# Nanobody design against a Bacillaceae general stress protein

The target is a general stress protein from Bacillaceae, and the sequence used here may be one domain of it. The binder, a 114-residue nanobody (VHH), is modelled on a site made of loops and parts of neighbouring helices. Whether a change raises or lowers binding is a computed prediction, as is every structure, and none of it has been checked by experiment.

Target sequence: MNIQQLQSQKDFEQALETNEQFFLLKHSLTCPISSTAKQAYERFAETTRTPTYILHVQEARDLSQQIANSHDVKHESPQILQFKDHEVVWHTSHWNITPDSLERADDQS

Starting nanobody: QVQLVESGGGLVQAGGSLRLSCAASGSDEPIDYTGWYRQAPGKQRELVAAISSGDSIKYADSVKGRFTLSRDNAKNTVYLQMNSLKPEDTAVYYCNVEAWDSYWGQGTQVTVSS

Folding the sequences together gives this model.
């Protein structure tokens, strides 16, 4: 329902501590493909029970790099990461971010 | 900063072919994807084709089977081969490179006459 924005490593660590599972969208404010992915994510957030987070790549570059380094997932934008028990268990990017792919990832958790 | 040089546009009769080029230079940023967009008068800019750094390619439905996107990494250049051109393909075509920031070319006019 509500997509929560992460801006710092502290915000991300709190998301990990609060939730056993969540989704994070790395969103580029200026990229047309990222805008389309965000619309799909917003629709997904309306129906899922799983917490949904977003970061804006231009505003949270350090956080985005720290997540990529810590979890060995190459930074991409747009990119969806699914966290479970503090680990990335699924990720996808660009034109593969669709309501169907998000729903399938959610169902398999 | 990324500098983009677009070339290959022009006027062509319907059924003809053109090849667009987008050469990227001057960037230390890792490139996420490169793509072509187009904008016809009075219409929204739309994606034509894009290629990710991992060689995944997306085409708009309206150009599938007629346009082919390819990349030459030695030249840092992405090519859009446009075959079987239709008057509906008339637009300004823009190269787009996405990294941490978004970079856009100046646009090149493609005009397809009947």

Numbering runs sequentially along each chain and follows no antibody scheme. The target's site comprises Ser28 and Thr30 to Ile33; Val57, Gln58 and the helical Arg61, Ser64 and Gln65; a loop from Lys74 to Ser77; and a loop carrying His94, Trp95 and Asn96.

All changes are in the nanobody. Each variant is built on and compared with the reference, the best design so far, which begins as the starting sequence.

## 1. K58Y and S102T

With K58Y in CDR2 and S102T in CDR3, the nanobody is predicted to bind more tightly. Tyr58 lies against target Trp95 as the lysine did, and an aromatic ring may be a better partner for that indole. Thr102 keeps the serine's hydrogen bond to target Thr30 and, with its extra methyl group, also packs against it. Framework Leu47 gains contact with target Ile33. Either change could account for the gain, and both enter the reference.

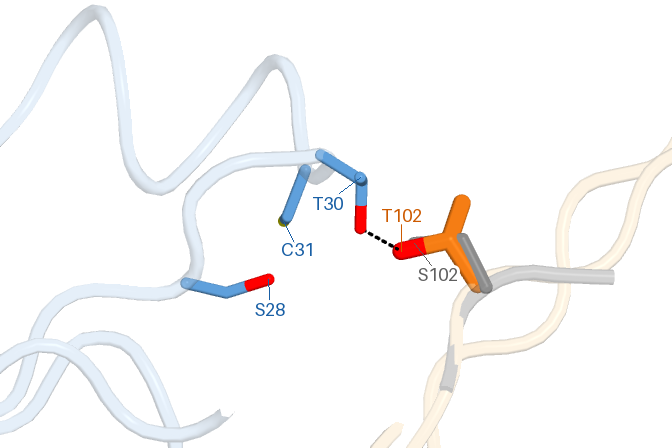
S102T beside target Ser28, Thr30 and Cys31, with the old side chain in gray, the new one in orange and target residues in blue. Each close-up shows one of several predicted models, with close polar atoms joined by dashes; the discussion ignores those that don't recur across predictions.

## 2. D32I

D32I, in CDR1, lowers computed binding. Asp32 sits close to the like charge of target Glu76, but it hydrogen-bonds to target His94 and the backbone of target Ser77. Isoleucine removes the repulsion and rests against target His75 and Glu76, while making neither bond. Binder Ser52 also loses contact with target Trp95. The hydrogen bonds appear to be worth more than the charge relief, and Asp32 stays.

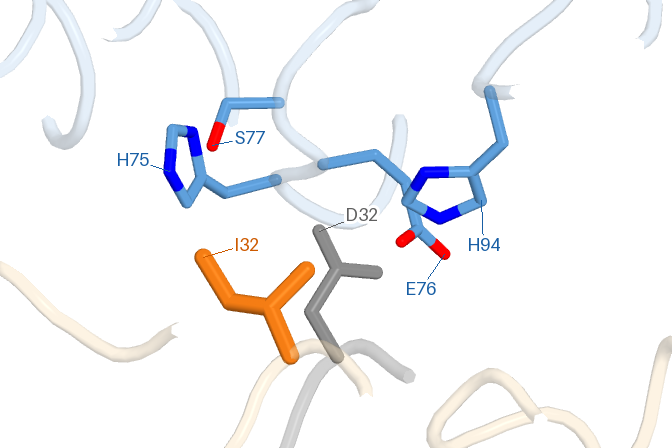
D32I with target His75, Glu76, Ser77 and His94.

## 3. S52E and S53K

The CDR2 pair S52E and S53K ranks worse than the reference. Glu52 keeps the contact with target Trp95 and adds a hydrogen bond to target His94, but brings a negative charge near target Glu76. Lys53 trades a hydrogen bond to target Lys74 for a positive charge beside it. Binder Ser56 also loses its bond to target Trp95. Repulsion at either position is a plausible cause, and neither change is kept.

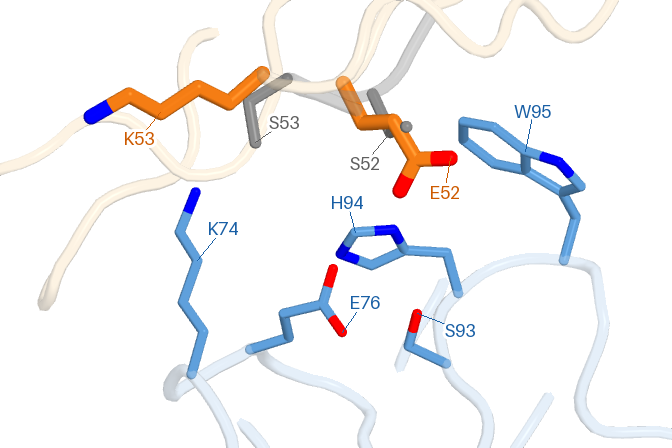
S52E and S53K near target Lys74, Glu76, His94 and Trp95.

## 4. Y33W and A50D

Combining Y33W in CDR1 with A50D in CDR2 is predicted to destabilize the complex. Tyr33 touches target Cys31, Ile33, His94 and Trp95, whereas the larger tryptophan retains only His94. Asp50 hydrogen-bonds to that histidine but gives up alanine's packing against target Trp95. Binder Asp32 loses its hold on target His94, and binder Ser52 its contact with target Trp95. The new bond probably cannot repay these losses, and the reference stands.

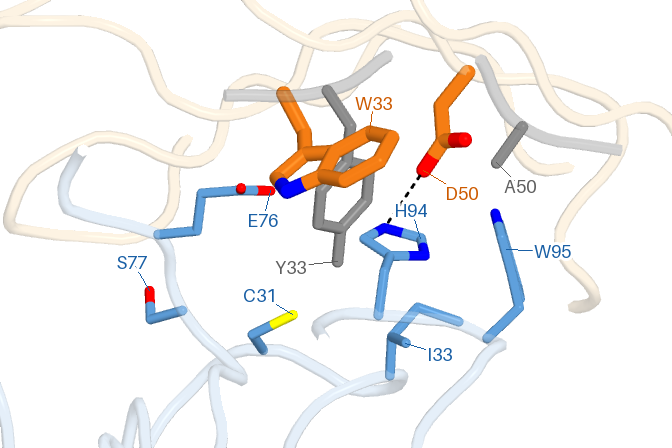
Y33W and A50D among target Cys31, Ile33, His94 and Trp95.

## 5. I51L and W100P

The variant with I51L in CDR2 and W100P in CDR3 scores below the reference. Position 51 only grazes target Trp95 with either side chain. Trp100 spreads across target Val57, Arg61, Gln65 and His75, while proline hardly reaches Arg61. Binder Asp101 gains a salt bridge to that arginine and binder Ser56 settles against target Trp95. Losing the broad indole surface is the likelier cause, though the pairing leaves this unproven. Both changes are dropped.

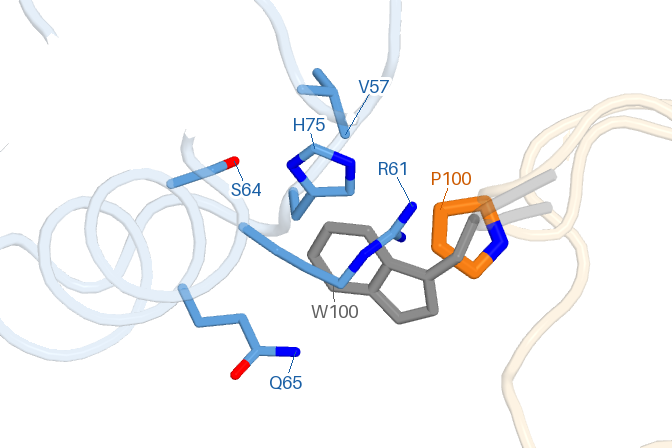
W100P facing target Val57, Arg61, Ser64, Gln65 and His75.

## 6. S56W and T102D

S56W in CDR2 together with T102D in CDR3 sends computed binding sharply down. In the reference, Ser56 hydrogen-bonds to target Trp95, and Thr102 both bonds to and packs against target Thr30. The variant cannot be placed reliably on the target, so its contacts are unknown. Bulk at one position or charge at the other may disturb these small polar contacts. The reference is unchanged.

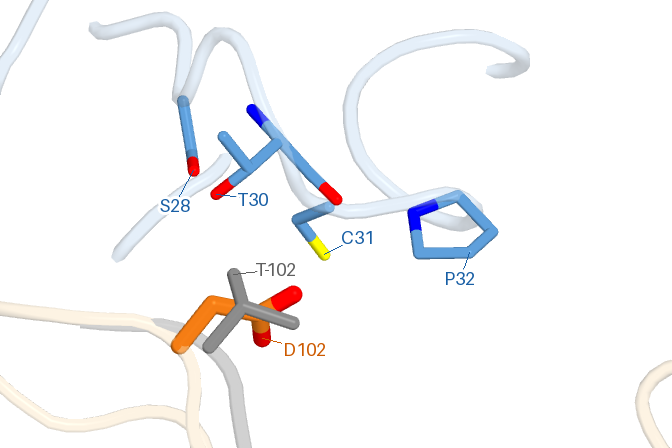
T102D with target Ser28, Thr30, Cys31 and Pro32.

## 7. I57A and T102Y

With I57A in CDR2 and T102Y in CDR3, the nanobody is predicted to bind far more weakly. Again there is no dependable model of the complex. Ile57 makes only marginal contact with target Trp95, so suspicion falls on putting a large ring where Thr102 fits against target Thr30, although alanine might also unsettle CDR2. Neither change goes forward.

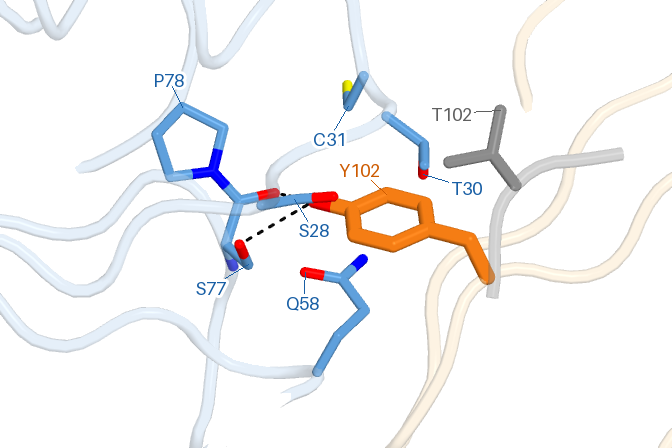
T102Y near target Ser28, Thr30, Cys31, Gln58 and Ser77.

## 8. S56W

On its own, S56W ranks worse. The serine's hydrogen bond to target Trp95 disappears, and the new indole scarcely meets that residue, so a polar contact seems to be lost with little packing in return. The change is discarded. The drop is smaller than in variant 6, which suggests that T102D adds to the damage there.

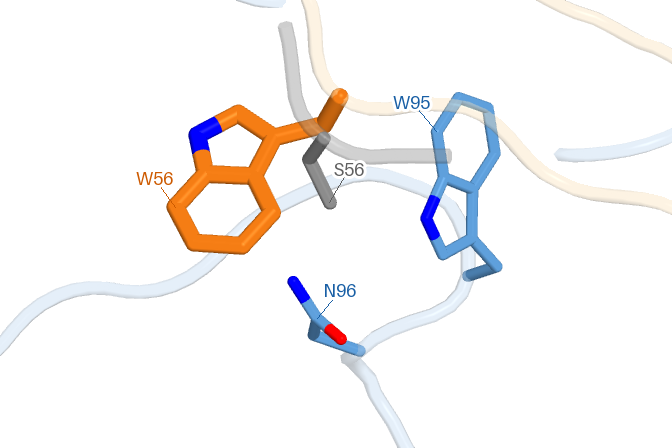
S56W beside target Trp95 and Asn96.

## 9. S52L

The single CDR2 change S52L scores far below the reference. Leucine touches target His94 as well as Trp95, the serine's partner, and framework Leu47 also reaches that tryptophan. However, binder Ser56 loses its hydrogen bond to it. The larger side chain may shift CDR2 against the target loop, though the contacts do not fully explain so large a fall. Ser52 is retained.

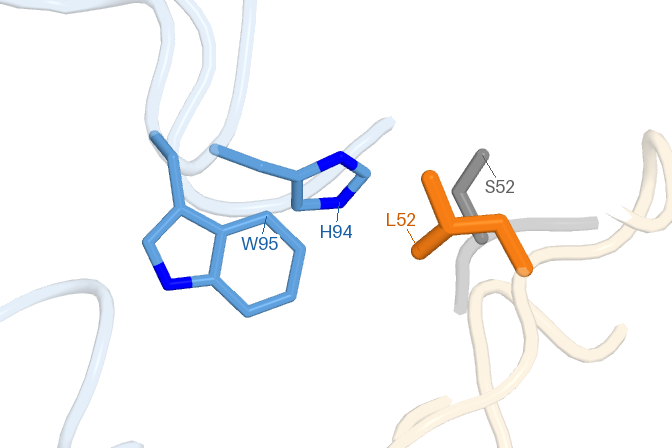
S52L against target His94 and Trp95.

## 10. Y33P and S56D

Y33P in CDR1 together with S56D in CDR2 sends computed binding sharply up. Asp56 keeps the hydrogen bond to target Trp95, packs against it and bonds to target Asn96 as well. Pro33 holds on to target His94 and Trp95 but lacks the tyrosine's reach to target Cys31 and Ile33.

Elsewhere, binder Glu29 forms a salt bridge with target Arg61, binder Glu98 bonds to target Ser28, and binder Trp100 meets target Ser64. Binder Asp32 loses its packing against target Glu76 and His94 and its bond to the target Ser77 backbone. The richer bonding at 56 and a resettled CDR1 may both contribute, and their shares cannot be separated. This variant becomes the reference.

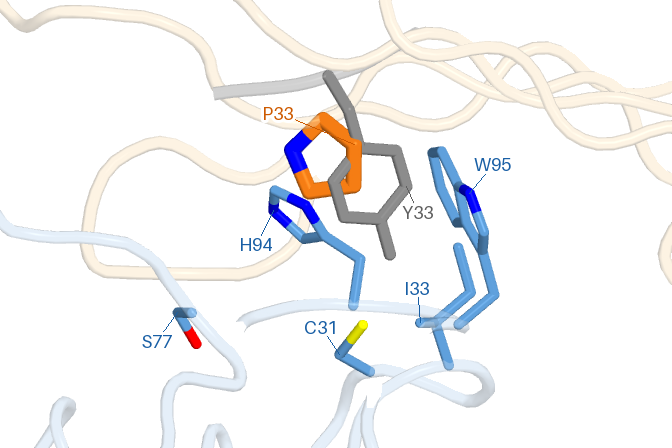
Y33P among target Cys31, Ile33, Ser77, His94 and Trp95.

## 11. T102S

T102S, which restores the starting CDR3 residue, is predicted to weaken binding. In the current reference, Thr102 hydrogen-bonds to target Ser28, Thr30 and the backbone of Cys31. Serine engages only target Thr30, through packing and backbone hydrogen bonds, and binder Asp101 loses a bond to target Gln58. Threonine's methyl branch probably helps orient the hydroxyl toward this loop. Thr102 stays.

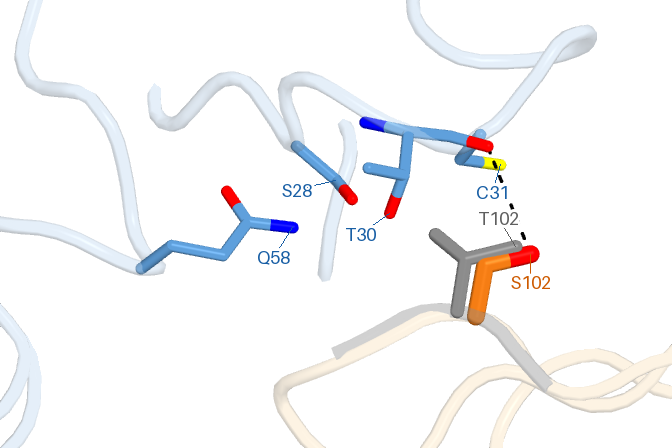
T102S with target Ser28, Thr30, Cys31 and Gln58.

## 12. S52A

With S52A in CDR2, computed binding goes down. Alanine still touches target Trp95 and adds target His94. Binder Asp32 exchanges its hydrogen bond to that histidine for a salt bridge with target Lys74, while CDR3 loses its bonds to target Gln58 and the Cys31 backbone. Since both smaller and larger replacements fare worse, serine's compact, polar side chain may help hold the wider interface in register. It remains in place.

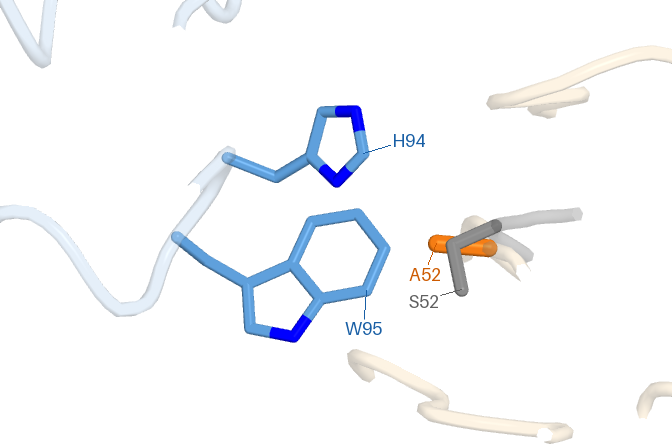
S52A beside target His94 and Trp95.

## 13. A50V and I51L

The CDR2 changes A50V and I51L rank far worse than the reference. Valine adds contact with target Ile33 to alanine's contact with target Trp95, and position 51 remains peripheral. However, binder Pro33 comes away from target Trp95, and binder Asp56 loses its bonds to target Trp95 and Asn96. Extra bulk at 50 may displace the tryptophan, though an effect of Leu51 cannot be excluded. Neither change is kept.

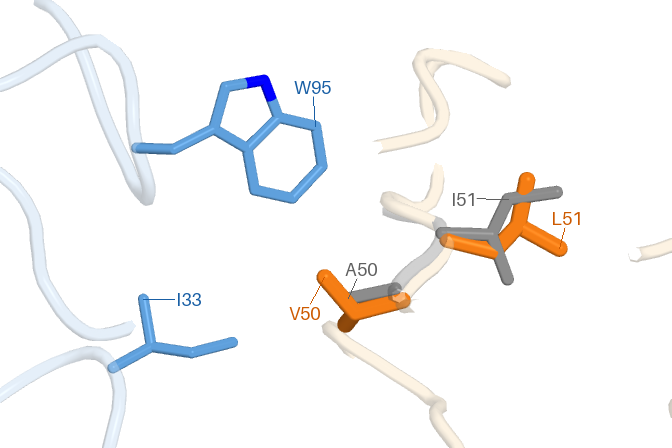
A50V and I51L near target Ile33 and Trp95.

## 14. S52T and Y58L

Pairing S52T with Y58L in CDR2 is predicted to destabilize the complex severely. Ser52 and Tyr58 both lie against target Trp95 in the reference, but the variant's placement is too uncertain to read contacts from. A branch at 52 could crowd the tryptophan, and leucine at 58 removes an aromatic partner for it. The reference stands.

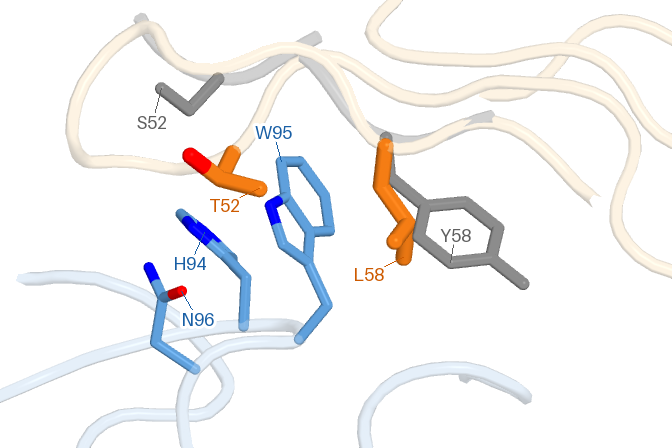
S52T and Y58L laid onto the earlier design's pose, with target His94, Trp95 and Asn96.

## 15. W100N and T102Y

With W100N and T102Y in CDR3, the variant scores far below the reference, and no trustworthy binding geometry emerges. Asparagine is presumably too small to cover target Arg61, Ser64, Gln65 and His75 as Trp100 does. Tyrosine is unlikely to reproduce threonine's close bonds to target Ser28, Thr30 and Cys31. The result echoes variant 7, though neither isolates T102Y. Both changes are dropped.

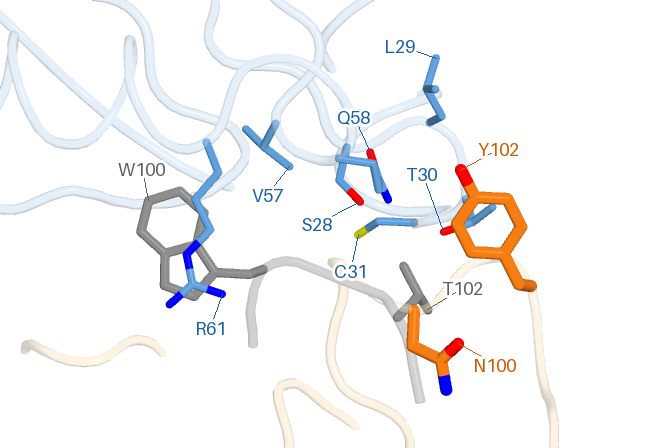
W100N and T102Y laid onto the earlier design's pose, near target Ser28, Thr30, Cys31, Val57 and Arg61.

## 16. P33I

P33I, in CDR1, is predicted to stabilize the complex. Proline touches target His94 and Trp95, while isoleucine keeps His94 and reaches the target's own Ile33 instead. Binder Asp32 recovers its packing against target Glu76 and His94 and its bond to the target Ser77 backbone. The hydrophobic contact and restored aspartate contacts apparently outweigh the lost links from binder Glu29, Glu98 and Asp101 to target Arg61, Ser28 and Gln58, respectively. The change joins the reference.

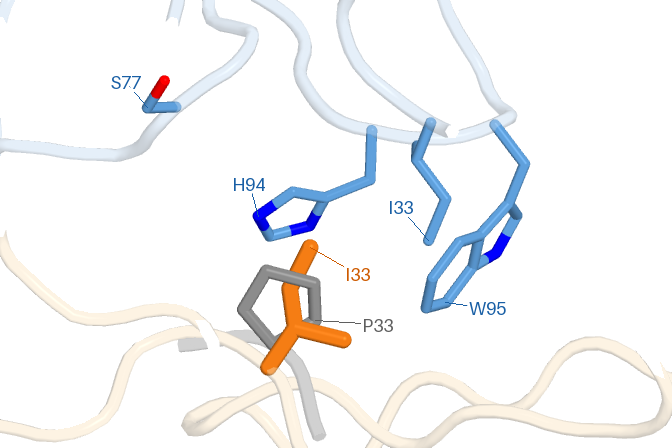
P33I among target Ile33, Ser77, His94 and Trp95.

## 17. I33L and T102F

I33L in CDR1 with T102F in CDR3 lowers computed binding greatly. Leucine keeps target His94 but swaps target Ile33 for Trp95. Phenylalanine lies across target Thr30, Cys31 and Pro32 and, lacking a hydroxyl, bonds to Thr30 only through its backbone. Framework Trp104 loses target Pro32 and binder Asp32 no longer packs against target His94, although binder Glu98 gains a bond to target Ser77. The ring may displace existing contacts, but either change could be responsible, and neither is kept.

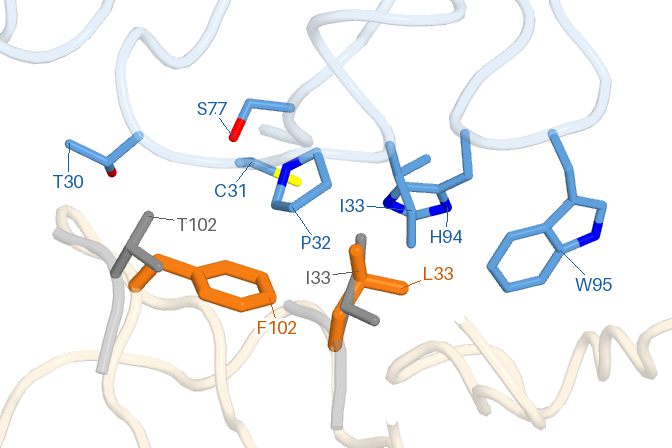
I33L and T102F with target Thr30, Cys31, Pro32, Ile33, His94 and Trp95.

## 18. I51V and Y58W

The CDR2 pair I51V and Y58W ranks about level with the reference. Valine, like isoleucine, only brushes target Trp95, and Trp58 lies against it as the tyrosine does. Binder Thr102 adds a bond to the backbone of target Thr30. Position 58 seems to accept either aromatic ring, but without a gain the reference stays as it is.

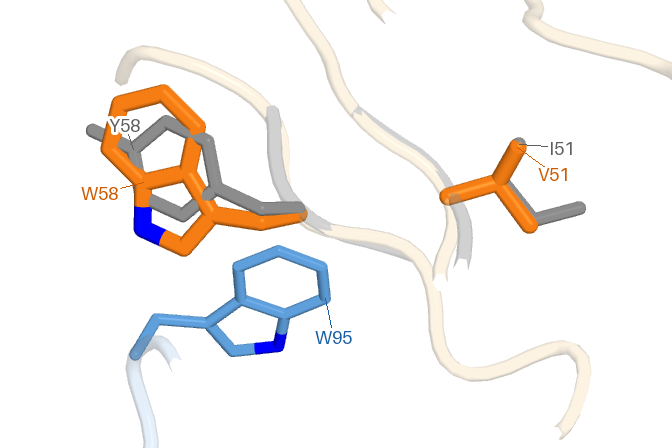
I51V and Y58W beside target Trp95.

## The resulting design

The best design is variant 16, which carries Y33I, S56D, K58Y and S102T relative to the start. It is predicted to bind far more tightly than the starting nanobody, and its interface is modelled with confidence.

Final sequence: QVQLVESGGGLVQAGGSLRLSCAASGSDEPIDITGWYRQAPGKQRELVAAISSGDDIYYADSVKGRFTLSRDNAKNTVYLQMNSLKPEDTAVYYCNVEAWDTYWGQGTQVTVSS

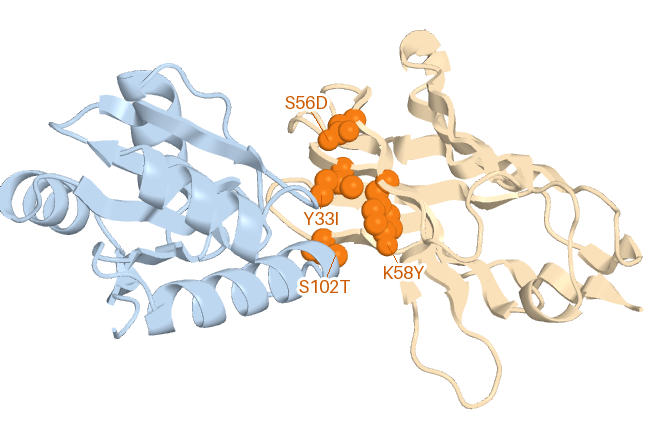
The whole final complex, with the target in pale blue, the binder in pale orange and side chains that differ from the start as orange spheres.

## What this target wants from a binder

Around target Trp95, the predictions favor small residues at binder positions 50 and 52 (alanine and serine), an aromatic ring at 58, and an aspartate at 56 that bonds to target Trp95 and Asn96. The evidence for Ala50, Asp56 and the ring at 58 comes from paired changes. In CDR1 they favor Asp32, bonded to target His94 and the Ser77 backbone despite the nearby acid, and an isoleucine at 33 spanning target Ile33 and His94.

In CDR3, the predictions favor the broad surface of Trp100 over the helix bearing target Arg61, and the small, branched, hydrogen-bonding Thr102 at target Thr30. Framework Tyr37, Leu47 and Trp104 cover target Pro32 and Ile33, though no variant tests them.

The predictions argue against extra bulk at binder positions 50, 52 and 56, a ring or an acid at 102, a small residue at 100, and new like charges beside target Lys74 and Glu76. Added hydrophobic contact tends to rank worse here when it costs the hydrogen bonds made by binder positions 32, 56 or 102.